A nanobody against a bacterial four helix bundle protein

The target, a four helix bundle protein from bacteria: MKIKRFEDIIAWQKARELNINVFSIFAQHKNYGFRDQILRASLSIMNNIAEGFERQTNKEFIQFLYISKGSAAEVRSMLYLAKDFNYISENKFNELYDRVVEITKLISGFIKSL

The starting binder, a nanobody (VHH) of 120 residues: QWQLVESGGGLVQAGGSLRLSCTASGFAVSDKNMAWYRQTAGNEREWVAFITKHGLIYYAKSVKGRFTISRDNAKNTVYLQMNSLKPEDTAVYYCATLPNPYVVTSVDHWGQGTPVTVSS

The predicted pose of the binder on its target:
């Protein structure tokens, strides 16, 4: 059984949904340093799954999946500051936090399936 | 020897609810990753929801908030509770097992399907 395309990977699909949310919240954010960092970290989750998929071996793929998982942790870390500075509401914090944790669990499960 | 038998489909008005059942024989549903797929005429089967053998649940974007997957290990049955049904939900619904639930195209066993029609 082989995976035909990275779009079929659930973690990628959920990372795409997270990015839509993060970009809608932060694309016009006036703290440019914070904006650029959280947008880059969020995008990196999605893109490392896709890049790892196109590598030659499962070992290489797993390396990129661990990088993706690390980027998810970076987003989660930054969400605390977004809440502390009132860039997002408590409700939005909880929503995004849960999405990132879900993606982390999906990446971990996918790594174990390889 | 493994079998999956779906039931509970039928005709329902838009806004209504149905509960689909998938009863397994030859294996325990608790030992497998289980999913619901659906197929409209002329299209590929599309993933609706899955539940892993460890209890992790995921939904396709089109059904999230309206559909609930669950399982009853004592009855060896997986359910799909479908609320707030729309005409777009009209399809044949299939129960399936997946060796890799993290990839939506990895089905290794299918049930026979149960048709659902949602009228406007």
């Amino acid at each position: 059984m082989k995976i035909k395309r990275f779009e079929d990977i659930i973690a990628w699909q959920k990372a795409r949904e997270l990015n839509i949310n993060v970009f809608s919240i932060f694309a016009q954010h006036k703290n440019y340093g914070f904006r650029d960092q959280i947008l880059r970290a969020s995008l990196s989750i999605m893109n490392n799954i896709a890049e790892g998929f196109e590598r030659q071996t499962n070992k290489e793929f797993i390396q990129f999946l661990y990088i993706s998982k690390g980027s998810a942790a970076e987003v989660r870390s930054m969400l605390y500051l977004a809440k502390d500075f009132n860039y997002i509401s408590e409700n939005k914090f909880n929503e995004l936090y849960d999405r990132v944790v879900e993606i982390t669990k999906l990446i971990s499960g996918f790594i174990k399936s390889l | 020897q493994w079998q999956l038998v779906e039931s509970g489909g039928g005709l329902v008005q838009a806004g209504g609810s149905l509960r689909l059942s998938c009863t397994a024989s030859g294996f325990a549903v608790s030992d497998k990753n289980m999913a619901w797929y659906r197929q409209t005429a002329g299209n590929e089967r599309e993933w609706v929801a899955f539940i892993t053998k460890h209890g992790l649940i995921y939904y396709a974007k089109s059904v999230k908030g309206r559909f609930t997957i669950s399982r009853d290990n004592a009855k060896n049955t997986v359910y799909l509770q479908m609320n707030s049904l729309k005409p777009e939900d009209t399809a044949v619904y299939y129960c399936a097992t997946l060796p890799n639930p993290y990839v939506v195209t990895s089905v290794d066993h299918w049930g026979q399907g149960t048709p659902v029609t949602v009228s406007s």

The site lies mostly on the target's helices. Target Ile10 meets binder Trp47 from the framework, Phe50 from the CDR2 loop and Val104 from CDR3, while target Leu106, Gly109 and Phe110 form a nonpolar patch under binder Tyr102. CDR3 also hydrogen bonds to target Asp8, Ile10 and Ser113, and reaches Met1 and Ile3 in the target's N-terminal loop. Numbering is sequential along each chain and follows no antibody scheme.

Nothing here is measured: structures and outcomes alike are computed predictions. Each round edits the template, meaning the best design so far, and is compared with it.

Round 1 tests p.Phe50Leu + p.Tyr58His + p.Tyr102Asn. Binder Phe50 rests on target Ile10 and Tyr58 on target Leu106, while Tyr102 covers the nonpolar patch and shares a backbone hydrogen bond with Ile10. The predicted verdict on binding: greatly worsened. The variant has no reliable placement on the target. Shrinking three aromatic side chains probably removes much hydrophobic contact, but their separate effects are unresolved. The starting design remains the template.

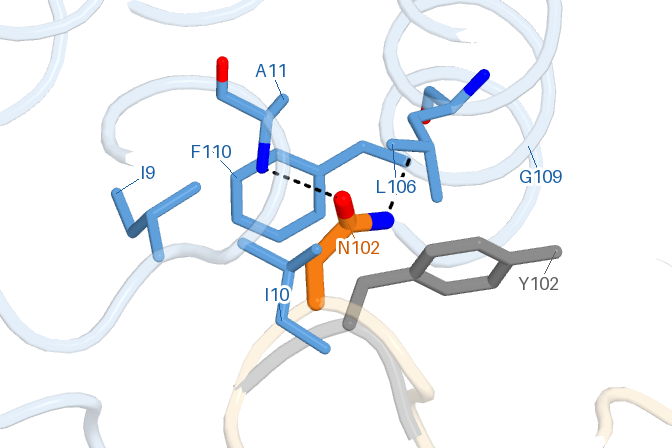
Binder p.Tyr102Asn near target Ile10, Leu106, Gly109 and Phe110, with the old side chain gray, the new one orange and target residues blue. These views use one predicted model apiece and draw its polar contacts as dashes; the discussion ignores those that don't recur across predictions.

Round 2 tests p.Pro101Thr, at a CDR3 proline that only grazes target Ile10. Compared with the template, it is predicted to reduce affinity sharply, and is dropped. The bound arrangement becomes uncertain. So slight a contact hardly explains the loss; more likely, the proline ring restrains the backbone in a way that positions its neighbors.

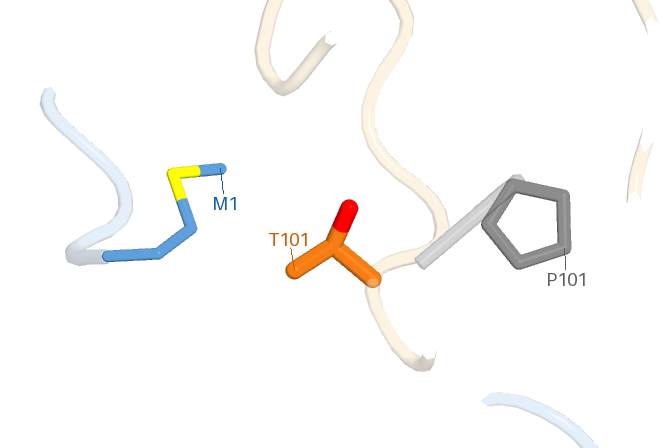
Binder p.Pro101Thr laid onto the template's pose, with target Met1.

Round 3 combines p.Tyr58Phe + p.Tyr102Leu + p.Val104Ile. Both binder tyrosines touch target Leu106, and Val104 lies against target Asp8 and Ile10, bonding backbone to backbone with Asp8. In prediction, this mutant looks like a long step backward, and it is set aside. No dependable complex emerges. All three replacements are hydrophobic, which suggests that nonpolar character alone is insufficient, though no single edit can be blamed.

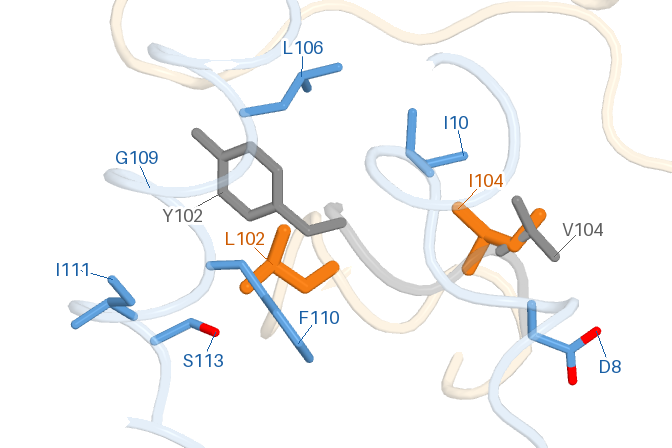
Binder p.Tyr102Leu + p.Val104Ile laid onto the template's pose, with target Asp8, Ile10, Leu106 and Phe110.

Round 4 tests p.Tyr102Asp alone, replacing the ring that covers target Leu106, Gly109 and Phe110. This edit within the binding region strongly disfavors modelled binding and is not kept. The binder finds no settled position. A short carboxylate would cover little of the patch and be costly to withdraw from water.

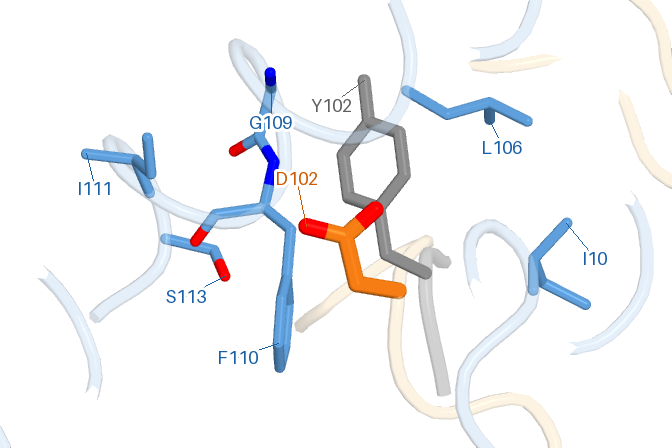
Binder p.Tyr102Asp laid onto the template's pose, with target Ile10, Leu106, Gly109 and Phe110.

Round 5 tests p.Pro101Trp, putting the largest side chain where proline brushes target Ile10. The computed verdict on binding: much worsened, so proline stays. The new contacts cannot be assigned with confidence. Extra aromatic surface apparently cannot replace the loop shape that proline may supply.

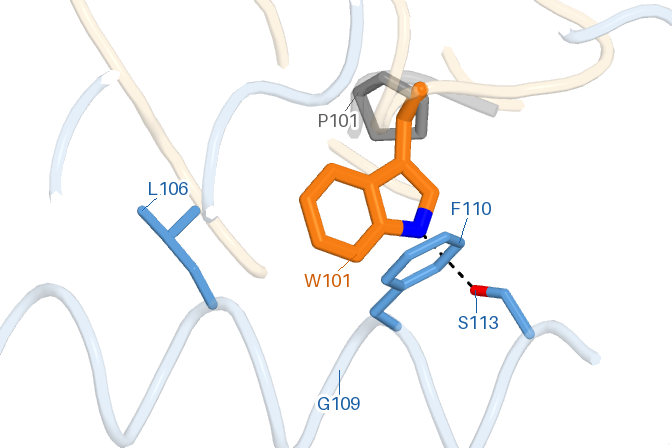
Binder p.Pro101Trp with target Leu106, Gly109, Phe110 and Ser113.

Round 6 tests p.Tyr102Arg, exchanging the ring on the target's nonpolar patch for a long, positive side chain. Relative to the template, it is predicted to reduce affinity greatly, and is discarded. Its placement is again unreliable. Arginine has the reach that aspartate lacks, but its charge and flexibility probably suit this surface poorly.

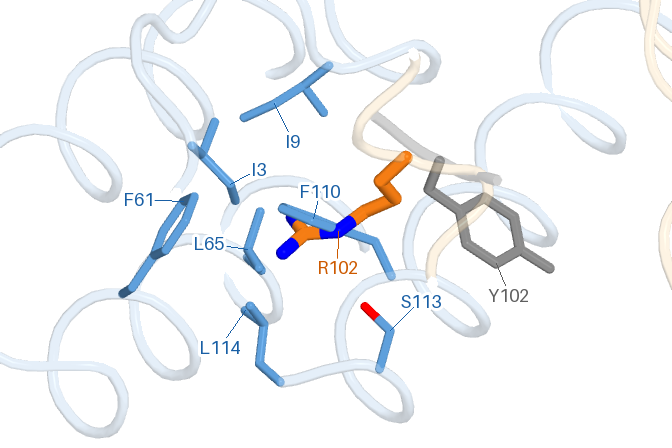
Binder p.Tyr102Arg laid onto the template's pose, with target Ile3, Ile9, Phe61, Leu65 and Phe110.

Round 7 tests p.Asn100Tyr, at the CDR3 residue that hydrogen bonds to target Ser113. Frankly, the modelled mutant looks like a major setback, and asparagine stays. No clear binding mode remains. Tyrosine can also form hydrogen bonds, but its hydroxyl sits much farther from the backbone, so it may overshoot the serine or crowd the loop.

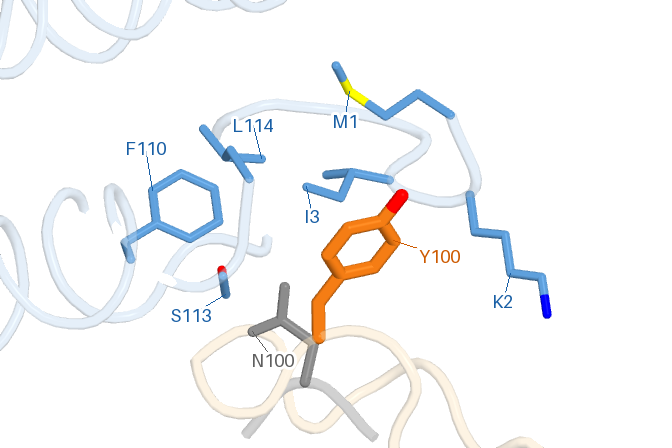
Binder p.Asn100Tyr with target Met1, Ile3, Phe110 and Ser113.

Round 8 combines p.Phe50Trp + p.Thr105Val + p.Ser106Asn, at binder residues that touch target Ile10, Asp8 and Met1, respectively. Together these interface edits disfavor predicted binding, and none is retained. The geometry of the complex is left in doubt. Tryptophan might crowd Ile10, or valine might be a poorer neighbor for the charged Asp8, but the round cannot separate these possibilities.

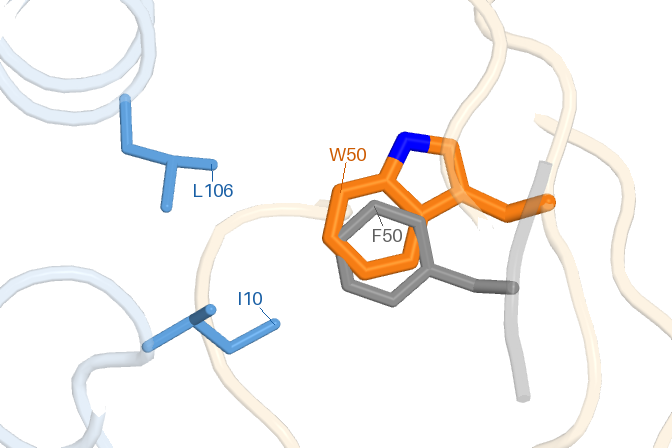
Binder p.Phe50Trp with target Ile10 and Leu106.

Round 9 combines p.Lys32Glu + p.His54Gly + p.Val104Ala. Lys32 in CDR1 and His54 in CDR2 make no lasting target contact, whereas Val104 touches target Asp8 and Ile10. The predicted verdict on binding: greatly improved, and this variant becomes the template. Binder Ala104 keeps the backbone bond to Asp8 but gives up valine's packing, and Glu32 and Gly54 remain without steady partners. Elsewhere, binder Trp47 gains contact with target Lys14, and binder Lys61 with target Glu17. A smaller residue at 104 may let the framework settle closer, but the gain belongs to the three edits jointly.

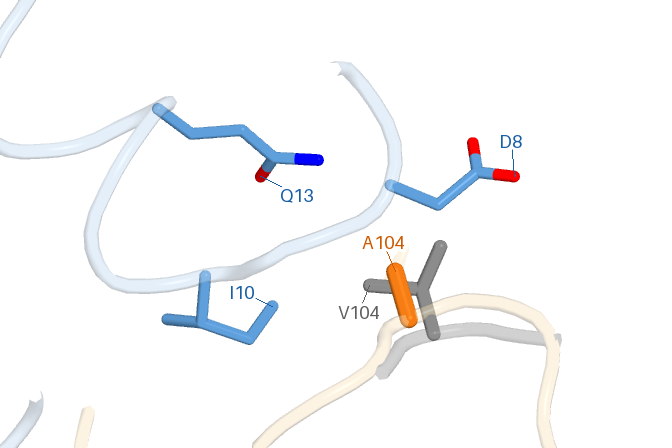
Binder p.Val104Ala with target Asp8, Ile10 and Gln13.

Round 10 tests p.Tyr102Phe, removing only the hydroxyl from the ring on the target's nonpolar patch. Compared with the new template, it is predicted to reduce affinity steeply, and is not adopted. Phenylalanine keeps the backbone bond and the patch contacts, and also touches target Ser113. However, binder Tyr59 loses its backbone hydrogen bond to target Lys14, Lys61 leaves target Glu17, and Val103 leaves target Phe110. The hydroxyl may help set the angle of the whole binder, although the contacts reveal no partner for it.

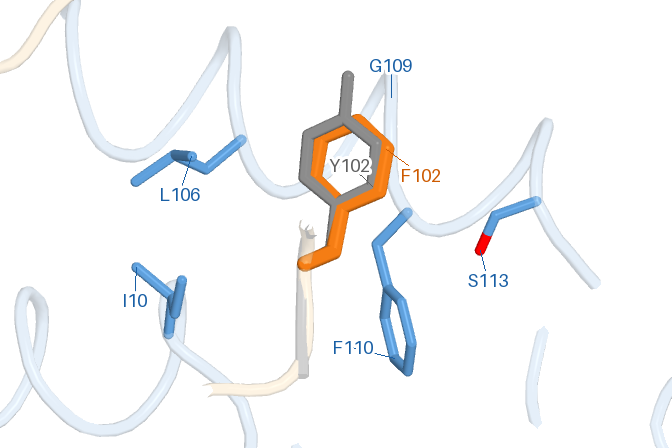
Binder p.Tyr102Phe with target Ile10, Leu106, Gly109, Phe110 and Ser113.

Round 11 tests p.Tyr102Ser, which offers a hydroxyl without the ring that lies on target Leu106, Gly109 and Phe110. As computed, the mutant looks like a large step backward, and tyrosine stays. No trustworthy pose results. Serine is presumably too short to cover the patch or to put its hydroxyl in the same place.

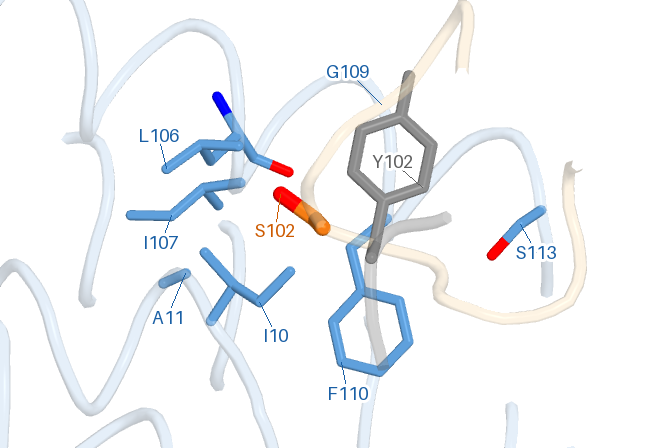
Binder p.Tyr102Ser with target Ile10, Leu106, Gly109 and Phe110.

Round 12 tests p.Pro101Leu, an aliphatic replacement for the residue that skims target Ile10. This edit in the binding loop heavily disfavors predicted binding and is rejected. The binder's position is unresolved. With polar, aromatic and aliphatic replacements all faring badly, proline's backbone constraint is the likeliest common factor.

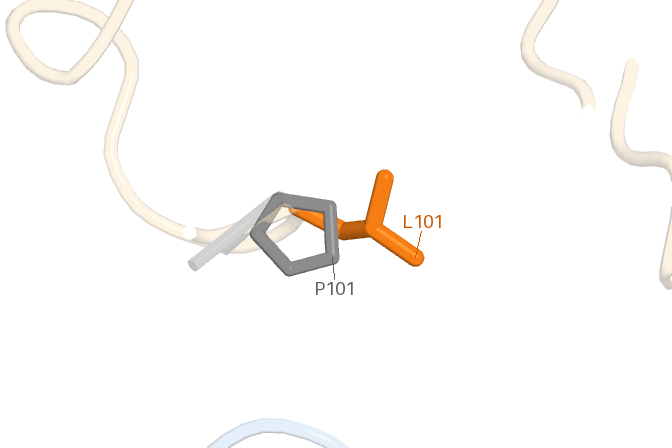
Binder p.Pro101Leu, with no target residue close enough to be drawn.

Round 13 tests p.Leu56Asp, at a CDR2 position with no persistent target contact. The modelled verdict on binding: improved, and the edit joins the template. Aspartate has no steady partner either, so the contacts do not explain the gain. A charged group may simply suit a water-facing position better than leucine does.

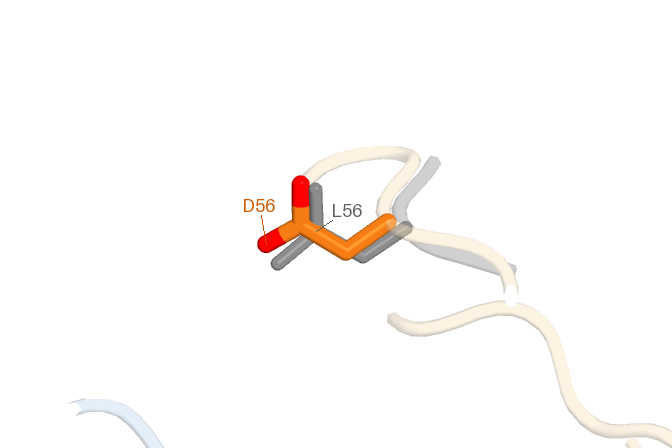
Binder p.Leu56Asp, with no target residue near enough to show.

Round 14 tests p.Tyr58Trp, at the CDR2 ring that now lies against target Glu102 and Leu106. Compared with the template, it is predicted to roughly preserve affinity, and tyrosine is retained. Tryptophan touches the same residues, suggesting that either ring serves and that the additional bulk adds little.

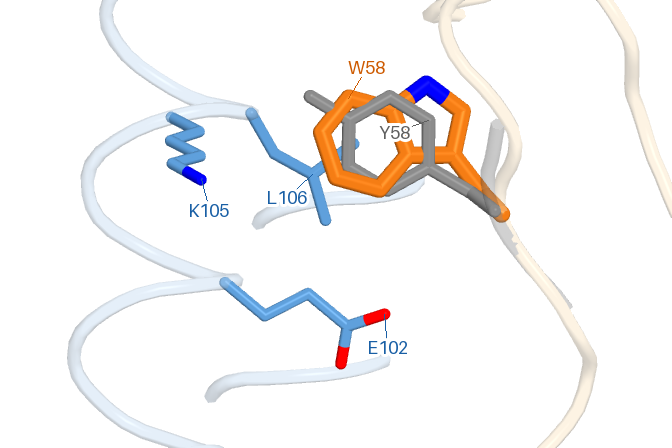
Binder p.Tyr58Trp with target Glu102, Lys105 and Leu106.

Round 15 combines p.Tyr58Ala + p.Tyr102Phe + p.Ala104Ile. Binder Tyr58 touches target Glu102 and Leu106, Tyr102 covers the nonpolar patch, and Ala104 bonds to the backbone of target Asp8. The prediction makes this mutant look like a severe setback, and the template stands. Ala58 scarcely reaches its former partners, Phe102 keeps tyrosine's contacts, and Ile104 adds packing against Asp8 and Ile10. Binder Phe50 gains target Leu106, while Trp47 loses target Lys14. That loss fits the idea that bulk at 104 holds the framework away, but p.Tyr102Phe is damaging alone and could account for the outcome.

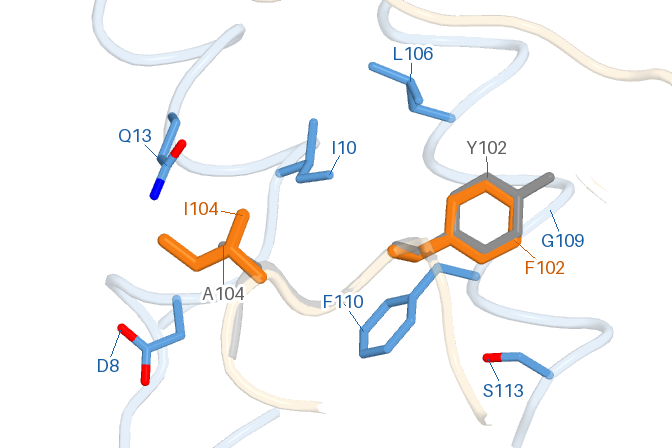
Binder p.Tyr102Phe + p.Ala104Ile with target Asp8, Ile10, Leu106 and Phe110.

Round 16 tests p.Leu98Lys, at a CDR3 residue with no stable hold on the target. This edit favors predicted binding and is carried forward. Lys98 likewise makes no steady contact, though binder Ala104 now nestles against target Asp8. The effect is probably indirect, perhaps a small adjustment of the loop.

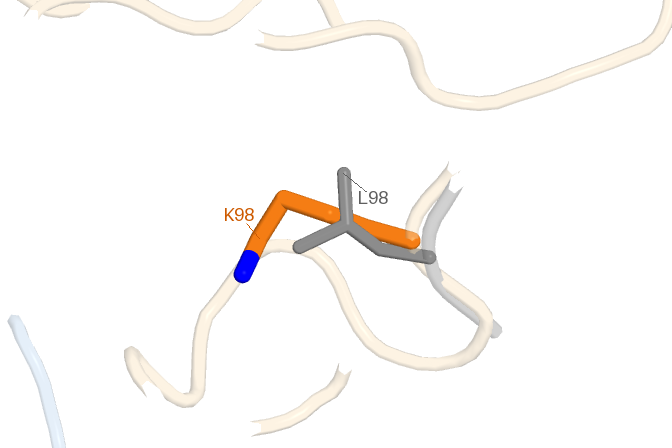
Binder p.Leu98Lys, with no target residue within drawing range.

Round 17 tests p.Tyr58Glu, where the binder's ring now spans target Glu102, Lys105 and Leu106. Against the template, it is predicted to reduce affinity greatly, and is not kept. Glu58 still touches Lys105 and Leu106 and forms a salt bridge with Lys105, which also gains a backbone hydrogen bond from binder Ile57. Yet the new carboxylate lies close to the negative target Glu102. Binder Trp47 also loses target Gln13 and Lys14, and Ala104 its packing against target Asp8. Repulsion and the loss of the ring probably outweigh the new ion pair.

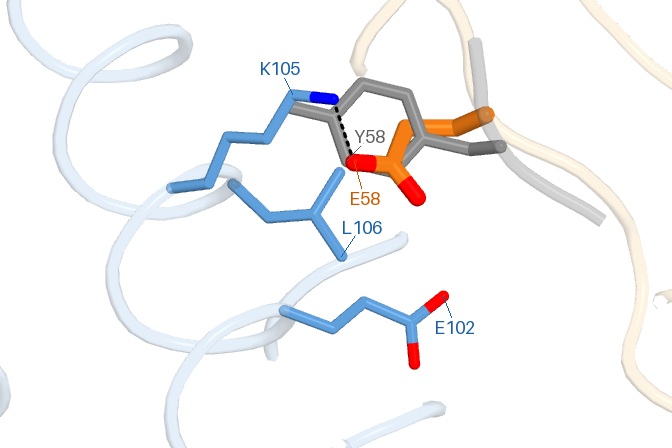
Binder p.Tyr58Glu with target Glu102, Lys105 and Leu106.

The best design overall comes from round 16 and carries p.Lys32Glu + p.His54Gly + p.Leu56Asp + p.Leu98Lys + p.Val104Ala. It is predicted to bind far better than the start, and its interface is modelled with confidence.

Its sequence: QWQLVESGGGLVQAGGSLRLSCTASGFAVSDENMAWYRQTAGNEREWVAFITKGGDIYYAKSVKGRFTISRDNAKNTVYLQMNSLKPEDTAVYYCATKPNPYVATSVDHWGQGTPVTVSS

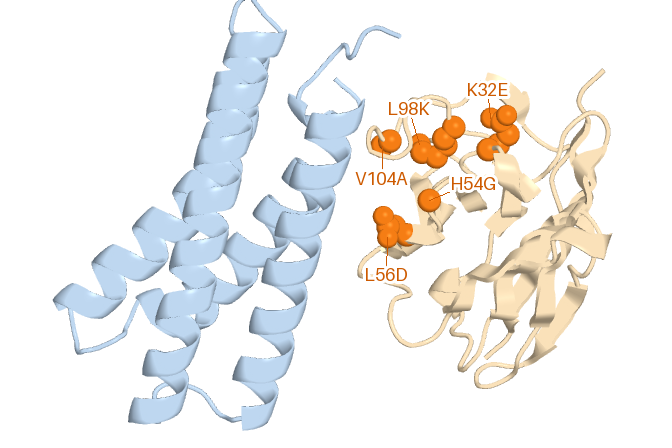
The final complex, with the target pale blue, the binder pale orange and the side chains that differ from the start as orange spheres.

Against this target, the predictions favor a CDR3 that pairs its backbone with target Asp8 and Ile10 and lays Tyr102 across target Leu106, Gly109 and Phe110. Both ring and hydroxyl appear to matter, since even phenylalanine fares badly. They also favor proline at binder position 101, asparagine over tyrosine at 100 beside target Ser113, and tentatively a small residue at 104, where alanine is never tested alone. Binder Val103, Thr105 and Ser106 complete the contact with the target's N-terminal region.

Outside CDR3, the favored binder keeps Trp47 and Phe50 on target Ile10 and a large aromatic residue, tyrosine or tryptophan, at 58. Around them, binder Trp47 hydrogen bonds to target Gln13, Tyr59 has a backbone bond to target Lys14, and Lys64 forms a salt bridge with target Glu102. Charged residues are preferred to leucine at binder positions 56 and 98, despite making no steady contact. The changes to avoid are replacing Pro101 or Tyr102, putting a bulky ring at 100, and placing an acid at 58, where a salt bridge to target Lys105 comes with a like charge beside it.